The target is NrdH-redoxin from Candidatus Saccharibacteria, a small redox protein with a thioredoxin-like fold, and the binder is a nanobody.

Target sequence: MSEDNTANHQDAKVTVYSTSWCAFCHTEMEWLKKLGIDFVAKDIEADPSAKEELLSKNGGNFQGVPVTDVCGEVILGFDRPKLQDALKKNGLMSE

Starting nanobody: QVQLQESGGGLVQPGGSLRLSCAASGFTVRSALMSWVRQAPGEGREWVSSIEADSDDTYYADSVKGRFTIARDNVKNTLYLLMDSLKSDDTAVYYCARYDSVDYIPDSVYWGQGTQVTVSS

Predicted structure:
Amino acid sequence: MSEDNTANHQDAKVTVYSTSWCAFCHTEMEWLKKLGIDFVAKDIEADPSAKEELLSKNGGNFQGVPVTDVCGEVILGFDRPKLQDALKKNGLMSE
Amino acid sequence: QVQLQESGGGLVQPGGSLRLSCAASGFTVRSALMSWVRQAPGEGREWVSSIEADSDDTYYADSVKGRFTIARDNVKNTLYLLMDSLKSDDTAVYYCARYDSVDYIPDSVYWGQGTQVTVSS
């Protein structure tokens, strides 16, 4: 009974769209790890379906990475106040 | 005008150490998210480390944790990457990068020209 959250990646509450070199993306992801927040990272350069997914959430417009989906709320950039508010609203982070 | 100039690269043996420098002008390094990114021969670019604006909070890629240290000198307006226990996999051009905004405009990354680090026996 080792925990396995791999099957829940498709239904993850937090998704970070990134690239391998994007400093803000990786800084955000490490910040989320320090907060104990589970997330799925999707590399839009390595996975064309991840880029299509990102575009569908952002009205067909690509304005760069990171883009973070918190339970359906799409946040552009490493915007810590907006990320914290979204996480708190969705019960993923305490006040 | 924002400018970044990396230096301090070179040839080093496995297990060796280097200190990379990134002299900045046109902005204060303390006021921005500063990062190191590297590109190995034949590979894409890979994030290495970041230091947050207006704090001493630092972050590292798993591949360099415990071996590399990012630091800044606010007097010299300079970012550093202290690299210990170097391995052949660390061979790459290392770039200093500045990120502009924490609002929701994910954008302009200012890059230096890079400094070559070669780890070979």
């Amino acid at each position: 009974m080792s925990e396995d959250n791999t099957a829940n990646h498709q239904d993850a509450k937090v998704t970070v769209y990134s690239t391998s070199w994007c400093a803000f993306c990786h800084t955000e992801m490490e910040w989320l790890k320090k907060l104990g927040i589970d997330f799925v990272a999707k590399d839009i350069e390595a996975d064309p379906s991840a880029k299509e997914e990102l575009l569908s959430k952002n009205g067909g417009n690509f304005q760069g990475v990171p883009v973070t989906d918190v339970c359906g709320e799409v946040i552009l950039g490493f915007d810590r106040p907006k990320l914290q508010d979204a996480l708190k609203k969705n019960g993923l982070m305490s006040e | 005008q924002v400018q970044l100039q990396e230096s301090g690269g070179g040839l080093v043996q496995p297990g060796g150490s280097l200190r990379l420098s990134c002299a900045a002008s046109g902005f204060t390094v303390r006021s921005a998210l500063m990062s190191w990114v590297r590109q190995a021969p034949g590979e894409g670019r890979e994030w290495v480390s970041s230091i947050e604006a207006d704090s001493d909070d630092t972050y590292y890629a798993d591949s360099v944790k415990g071996r590399f240290t990012i630091a800044r000198d606010n007097v010299k307006n300079t970012l550093y990457l202290l690299m210990d226990s170097l391995k052949s996999d660390d061979t790459a051009v290392y770039y200093c990068a500045r990120y502009d905004s924490v609002d929701y405009i994910p954008d302009s990354v200012y890059w230096g020209q890079g400094t070559q680090v070669t780890v070979s026996s």

The site combines the target's S20–C22 loop, a helical face running from A23 to K34, and two neighbouring stretches, Q63–P66 and L76–R80. Residues are numbered sequentially along each chain, without an antibody numbering scheme. All structures and binding effects described here are computed predictions, and none has been measured. Each trial makes replacements in the template, the best nanobody so far, and is compared with it.

In trial 1, D103→Y + D107→Q leaves the ranking about level, and the starting design remains the template. Neither CDR3 aspartate has a stable target contact. The tyrosine finds none either, the glutamine only grazes target Q63, and a new contact between binder V109 and target W21 brings no evident benefit.

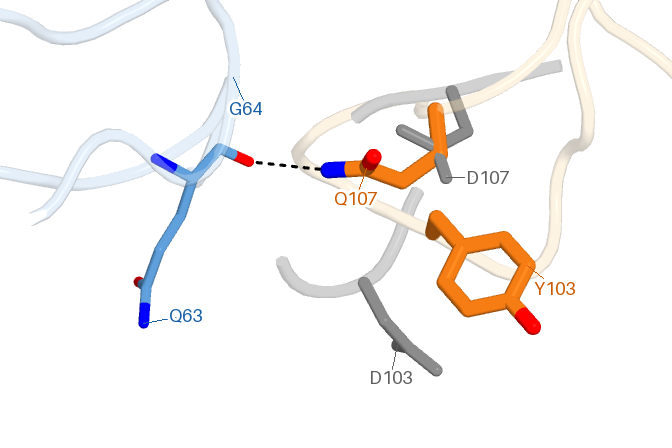
D103→Y + D107→Q near target Q63 and G64, with the old binder superimposed on the new pose (old side chains gray, new ones orange, target residues blue). These views use one predicted model apiece and draw its polar contacts as dashes; only those that persist from model to model count as bonds in the text.

Trial 2, L33→Y, ranks lower and is set aside. This CDR1 position rests against target F24 with either side chain, so the larger, hydroxyl-bearing ring gains no further partner. A salt bridge appears between binder D62 and target K33, but the contacts do not explain the decline.

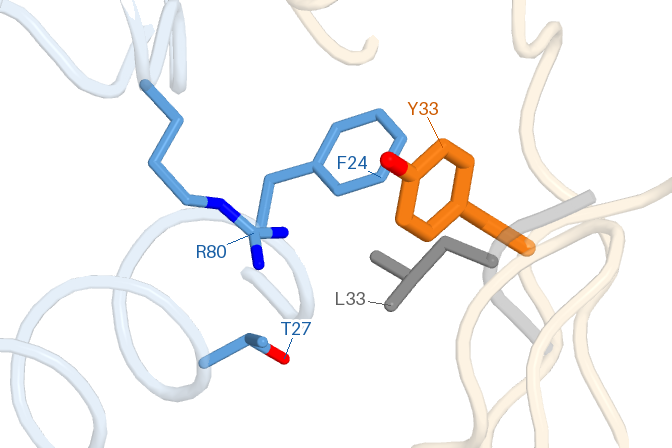
L33→Y with target F24, T27 and R80.

In trial 3, S35→R + D100→Y is predicted to be severely damaging. In the template, S35 in CDR1 and D100 in CDR3 just reach target A23 and F24, respectively. The variant cannot be placed reliably on the target. Bulky replacements may crowd the helix, although neither can be blamed individually.

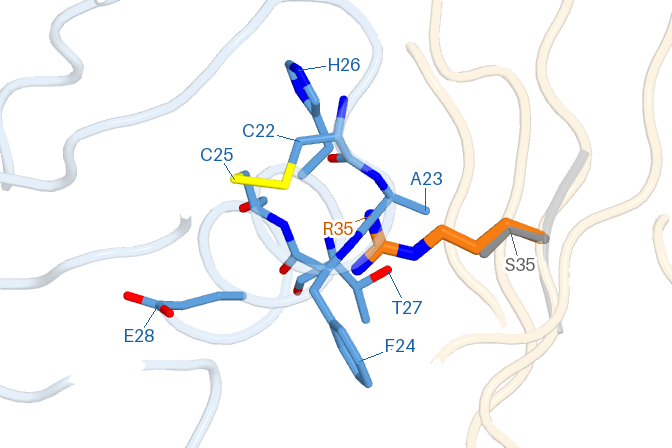
S35→R beside target C22–E28, with the variant superimposed on the earlier design's pose.

Trial 4, L33→F + Y104→F, gives a better predicted binder, which becomes the template. Where leucine meets only target F24, F33 also covers A23 and T27. In CDR3, Y104 merely brushes target L76 and G77, whereas F104 lies against G77, F78 and D79 and makes a backbone-to-backbone hydrogen bond with F78. Rings without a hydroxyl may be easier to bury here, but the two contributions cannot be separated.

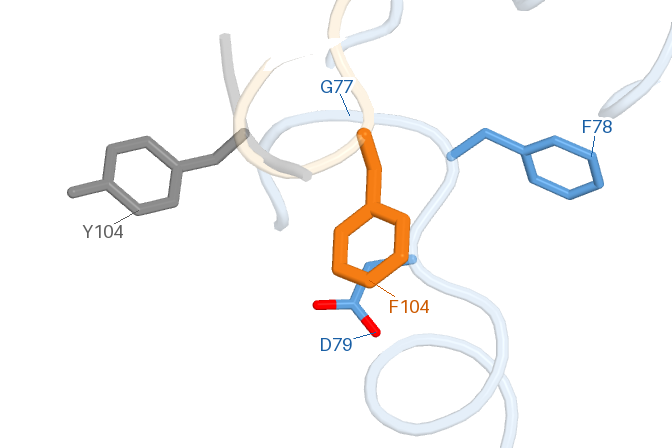
Y104→F with target G77, F78 and D79, the old binder overlaid on the new pose.

In trial 5, F33→H + F104→S is inferior by the score. Histidine hydrogen-bonds to target T27 but loses A23, and serine keeps none of F104's contacts. Binder Y99 gains packing and a hydrogen bond at target W21, apparently too little to offset the lost nonpolar surface.

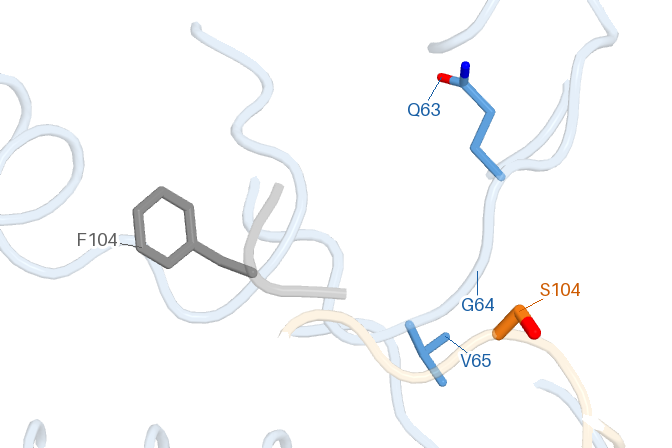
F104→S near target Q63, G64 and V65, the old binder overlaid on the new pose.

Trial 6, F33→W, is expected to reduce affinity. The indole reaches target F78 but gives up A23, while binder framework residues W47 and W111 both lose target W21. The larger ring may shift the nanobody enough to disturb packing elsewhere.

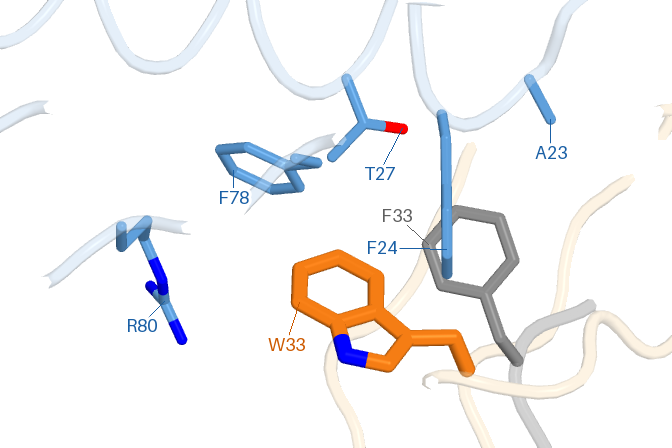
F33→W with target A23, F24, T27, F78 and R80.

In trial 7, F104→Y + I105→M is predicted to be tolerated, without displacing the template. Tyrosine retains only target D79, and binder W47 loses target E30. Meanwhile, position 105 in CDR3 extends its reach from target G64 to Q63, V65, L76 and G77. Gains and losses may cancel.

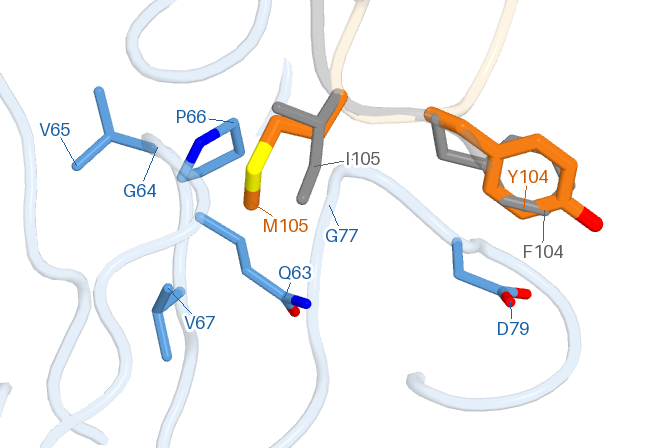
F104→Y + I105→M with target Q63–V67, G77 and D79.

Trial 8, E52→Y + Y59→F, ranks far lower. Both positions lie in CDR2. F59 preserves the tyrosine's packing with target T27, E30, W31 and K34, but Y52 exchanges a salt bridge to target R80 for packing against F78 and R80. Binder F104 also loses target G77. The missing charge pair is a plausible cause, though the hydroxyl at 59 could matter too.

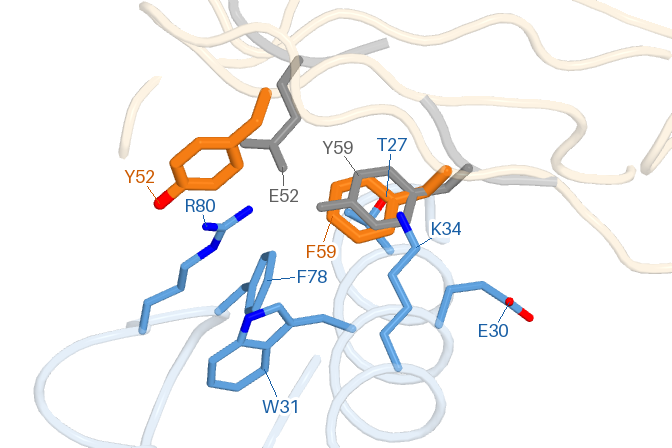
E52→Y + Y59→F with target T27, E30, W31, K34, F78 and R80.

In trial 9, S101→T yields a poorer predicted binder. The CDR3 serine lightly touches target F24, while threonine has no lasting contact. Its branched side chain may suit the loop's conformation less well.

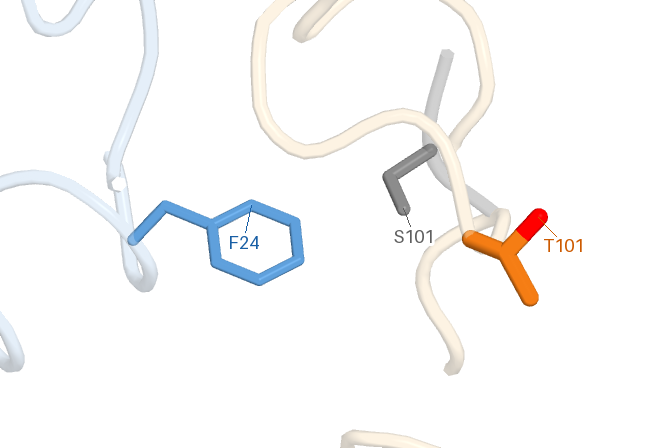
S101→T near target F24.

Trial 10, F33→W + F104→A, is predicted to be damaging. W33 again trades target A23 for F78. Alanine forms a backbone hydrogen bond with target V65 but abandons G77–D79. Since F33→W ranks lower by itself, the effect of alanine remains uncertain.

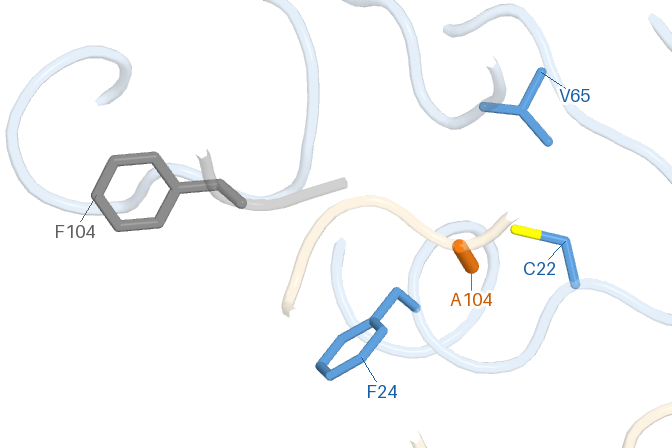
F104→A with target C22, F24 and V65, the old binder overlaid on the new pose.

In trial 11, S101→M + D103→L ranks lower. Despite its length, methionine only skims target F24, as serine does. Position 103 exchanges a glancing contact with target G77 for packing against Q63. Binder F104 loses target G77 and gains W21, suggesting an unhelpful rearrangement of CDR3.

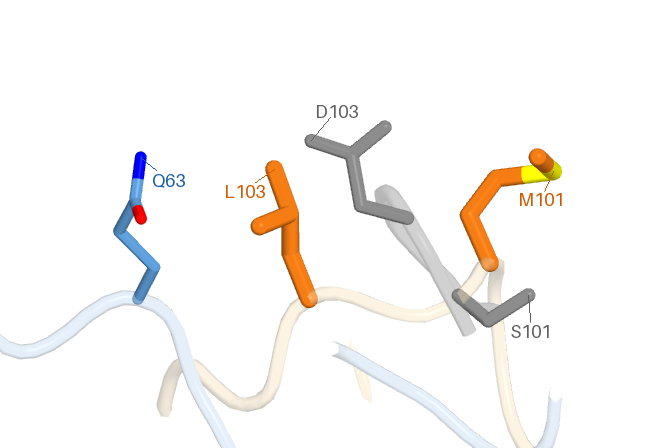
S101→M + D103→L with target Q63, the old binder overlaid on the new pose.

Trial 12, Y99→W + I105→F, is expected to enhance affinity, and both CDR3 replacements enter the template. W99 keeps the tyrosine's contacts with target A23 and F24 and adds W21 and C22. F105 spreads across target Q63, G64, V65, L76 and G77, where isoleucine meets only G64. The broader rings plausibly bury more nonpolar surface, though this trial isolates neither.

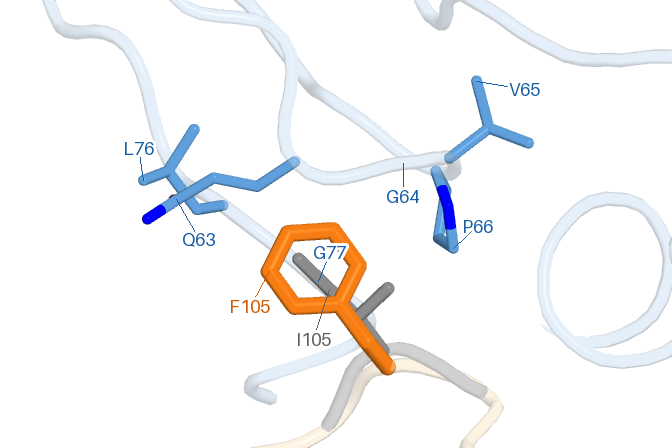
I105→F with target Q63–P66, L76 and G77.

In trial 13, S50→V + E52→D is greatly inferior by the score. Within CDR2, valine contacts target A23 but cannot supply the serine's hydrogen bond to T27. Aspartate still pairs with target R80, on a shorter side chain. The lost hydroxyl, the altered salt-bridge geometry or both may be responsible.

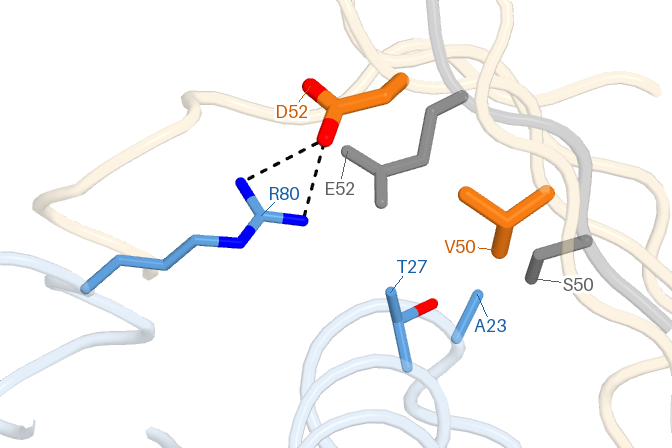
S50→V + E52→D with target A23, T27 and R80.

Trial 14, F105→Q, ranks about the same, so the template keeps F105. Glutamine gives up the ring's broad packing and scarcely reaches target Q63. An extensive contact can therefore be dispensable, which hints that W99 contributes more to the gain in trial 12.

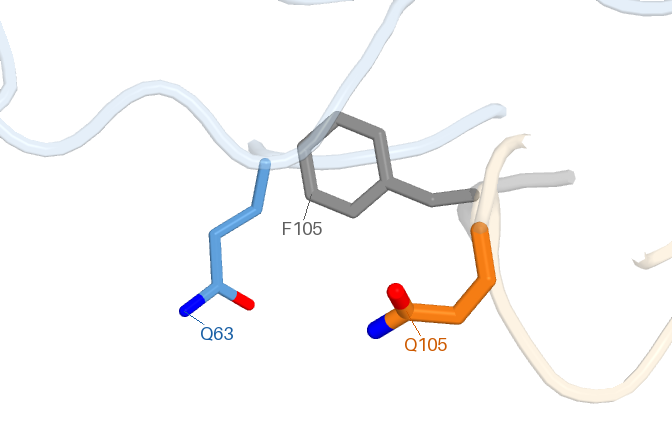
F105→Q near target Q63, the old binder overlaid on the new pose.

In trial 15, D107→I is predicted to be advantageous and is carried forward. Neither side chain makes a persistent target contact. Elsewhere in CDR3, P106 gains target P66 and F104 loses target G77. The benefit may be indirect, through loop shape or removal of a charge, but the contacts do not settle this.

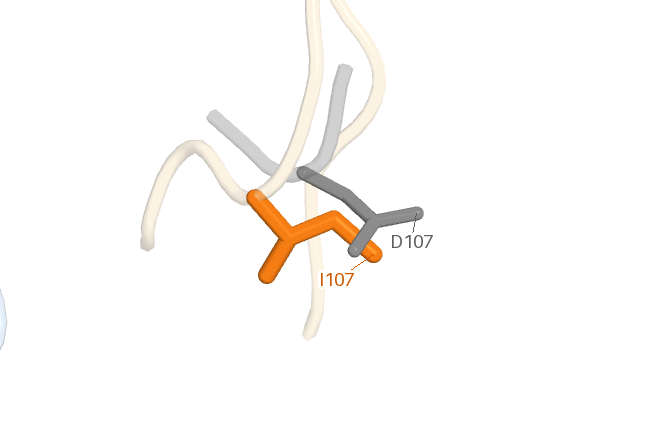
D107→I, with no target residue close enough to be drawn.

Trial 16, F33→T + W99→M, produces a much poorer predicted binder, with no dependable placement on the target. In the template, both rings meet target A23 and F24, with F33 extending to T27 and W99 to W21 and C22. Removing them together probably dismantles the nonpolar centre of the interface.

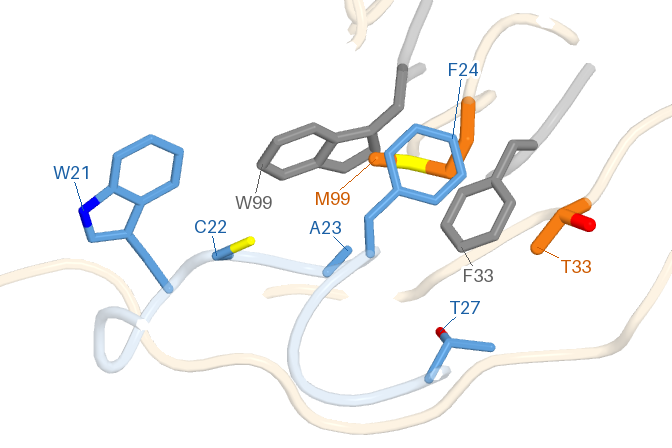
F33→T + W99→M with target W21–F24 and T27.

In trial 17, W99→E + F104→H is expected to reduce affinity sharply. Of the tryptophan's partners, glutamate retains only target F24. Histidine preserves the packing and backbone hydrogen bond with target F78 but loses D79. Putting a charge against a nonpolar patch is a likely cost, although H104 may share responsibility.

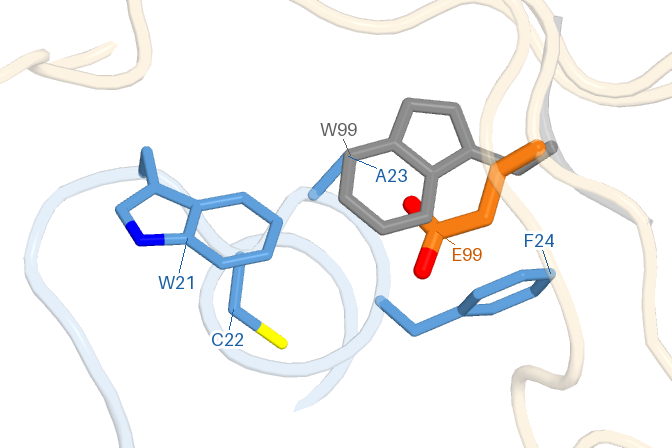
W99→E with target W21, C22, A23 and F24.

Trial 18, F33→Q + S50→Q, ranks far lower. Q33 keeps target F24 but loses A23 and T27, while Q50 makes only marginal contacts and lacks the hydrogen bond to T27. Binder W99 and P106 lose target F24 and P66, respectively, although F104 regains G77. Flexible amides seem a poor substitute for this pairing of a ring and a small hydroxyl.

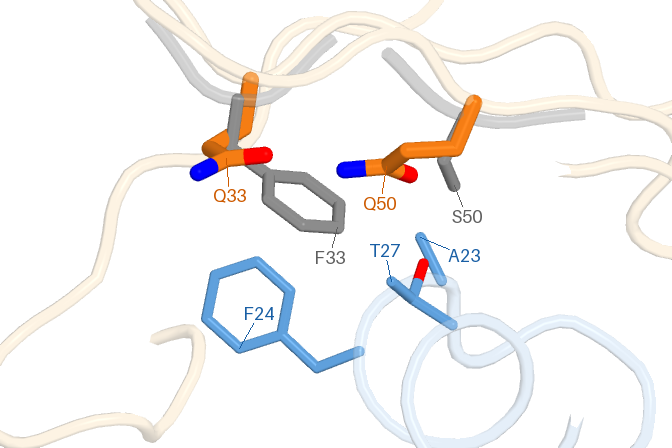
F33→Q + S50→Q with target A23, F24 and T27.

In trial 19, W99→M is predicted to be highly damaging, and the template stands. Methionine holds target A23 and F24 but misses W21 and C22. Binder V109 picks up target W21, while F105 loses target V65. This single replacement suggests that position 99 needs the breadth of the indole as well as hydrophobicity.

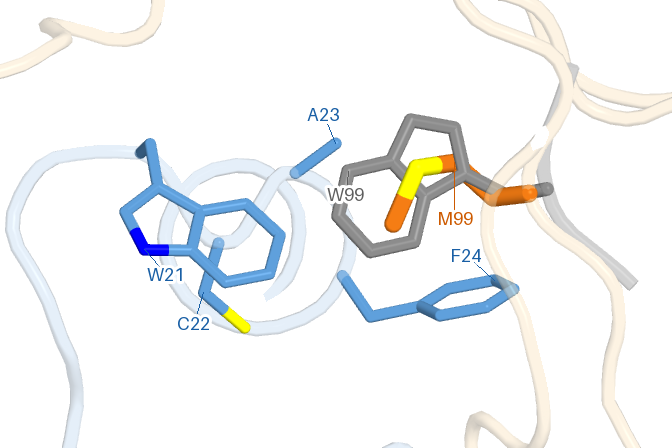
W99→M with target W21, C22, A23 and F24.

The best design is the template from trial 15, carrying L33→F + Y99→W + Y104→F + I105→F + D107→I. It ranks far higher than the start, and its interface is predicted with confidence.

Final nanobody: QVQLQESGGGLVQPGGSLRLSCAASGFTVRSAFMSWVRQAPGEGREWVSSIEADSDDTYYADSVKGRFTIARDNVKNTLYLLMDSLKSDDTAVYYCARWDSVDFFPISVYWGQGTQVTVSS

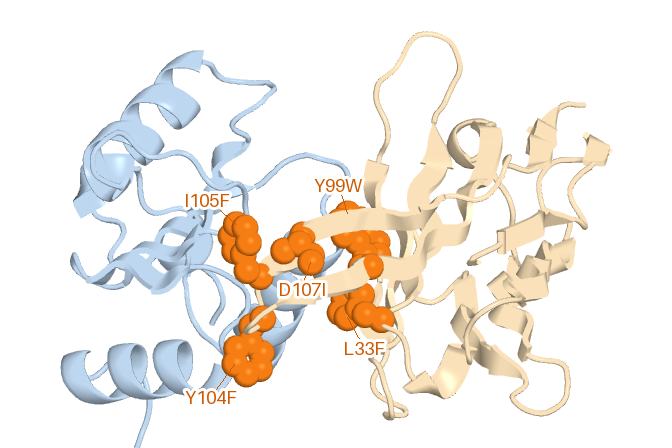
The final complex, with the target pale blue, the binder pale orange and side chains that differ from the start as orange spheres.

For this target, the predictions favor an aromatic centre, with binder W99 across target W21–F24 and binder F33 against target A23, F24 and T27. Beside it they favor F104, whose backbone pairs with target F78, although that position is never varied alone. They also favor retaining the CDR2 contacts, tested only in pairs: the small S50 hydroxyl for target T27, the E52 carboxylate for target R80, and Y59 along the helix. Binder framework residues R45, W47 and W111 surround target W21 but are untested.

Within CDR3, position 105 accepts phenylalanine or glutamine, isoleucine is preferred to aspartate at 107, and serine to threonine at 101. The predictions discourage tyrosine or tryptophan at 33 and loss of the indole at 99. They also disfavor the tested combinations that make 33 polar, enlarge 35 and 100, or disturb the polar pairings at 50 and 52.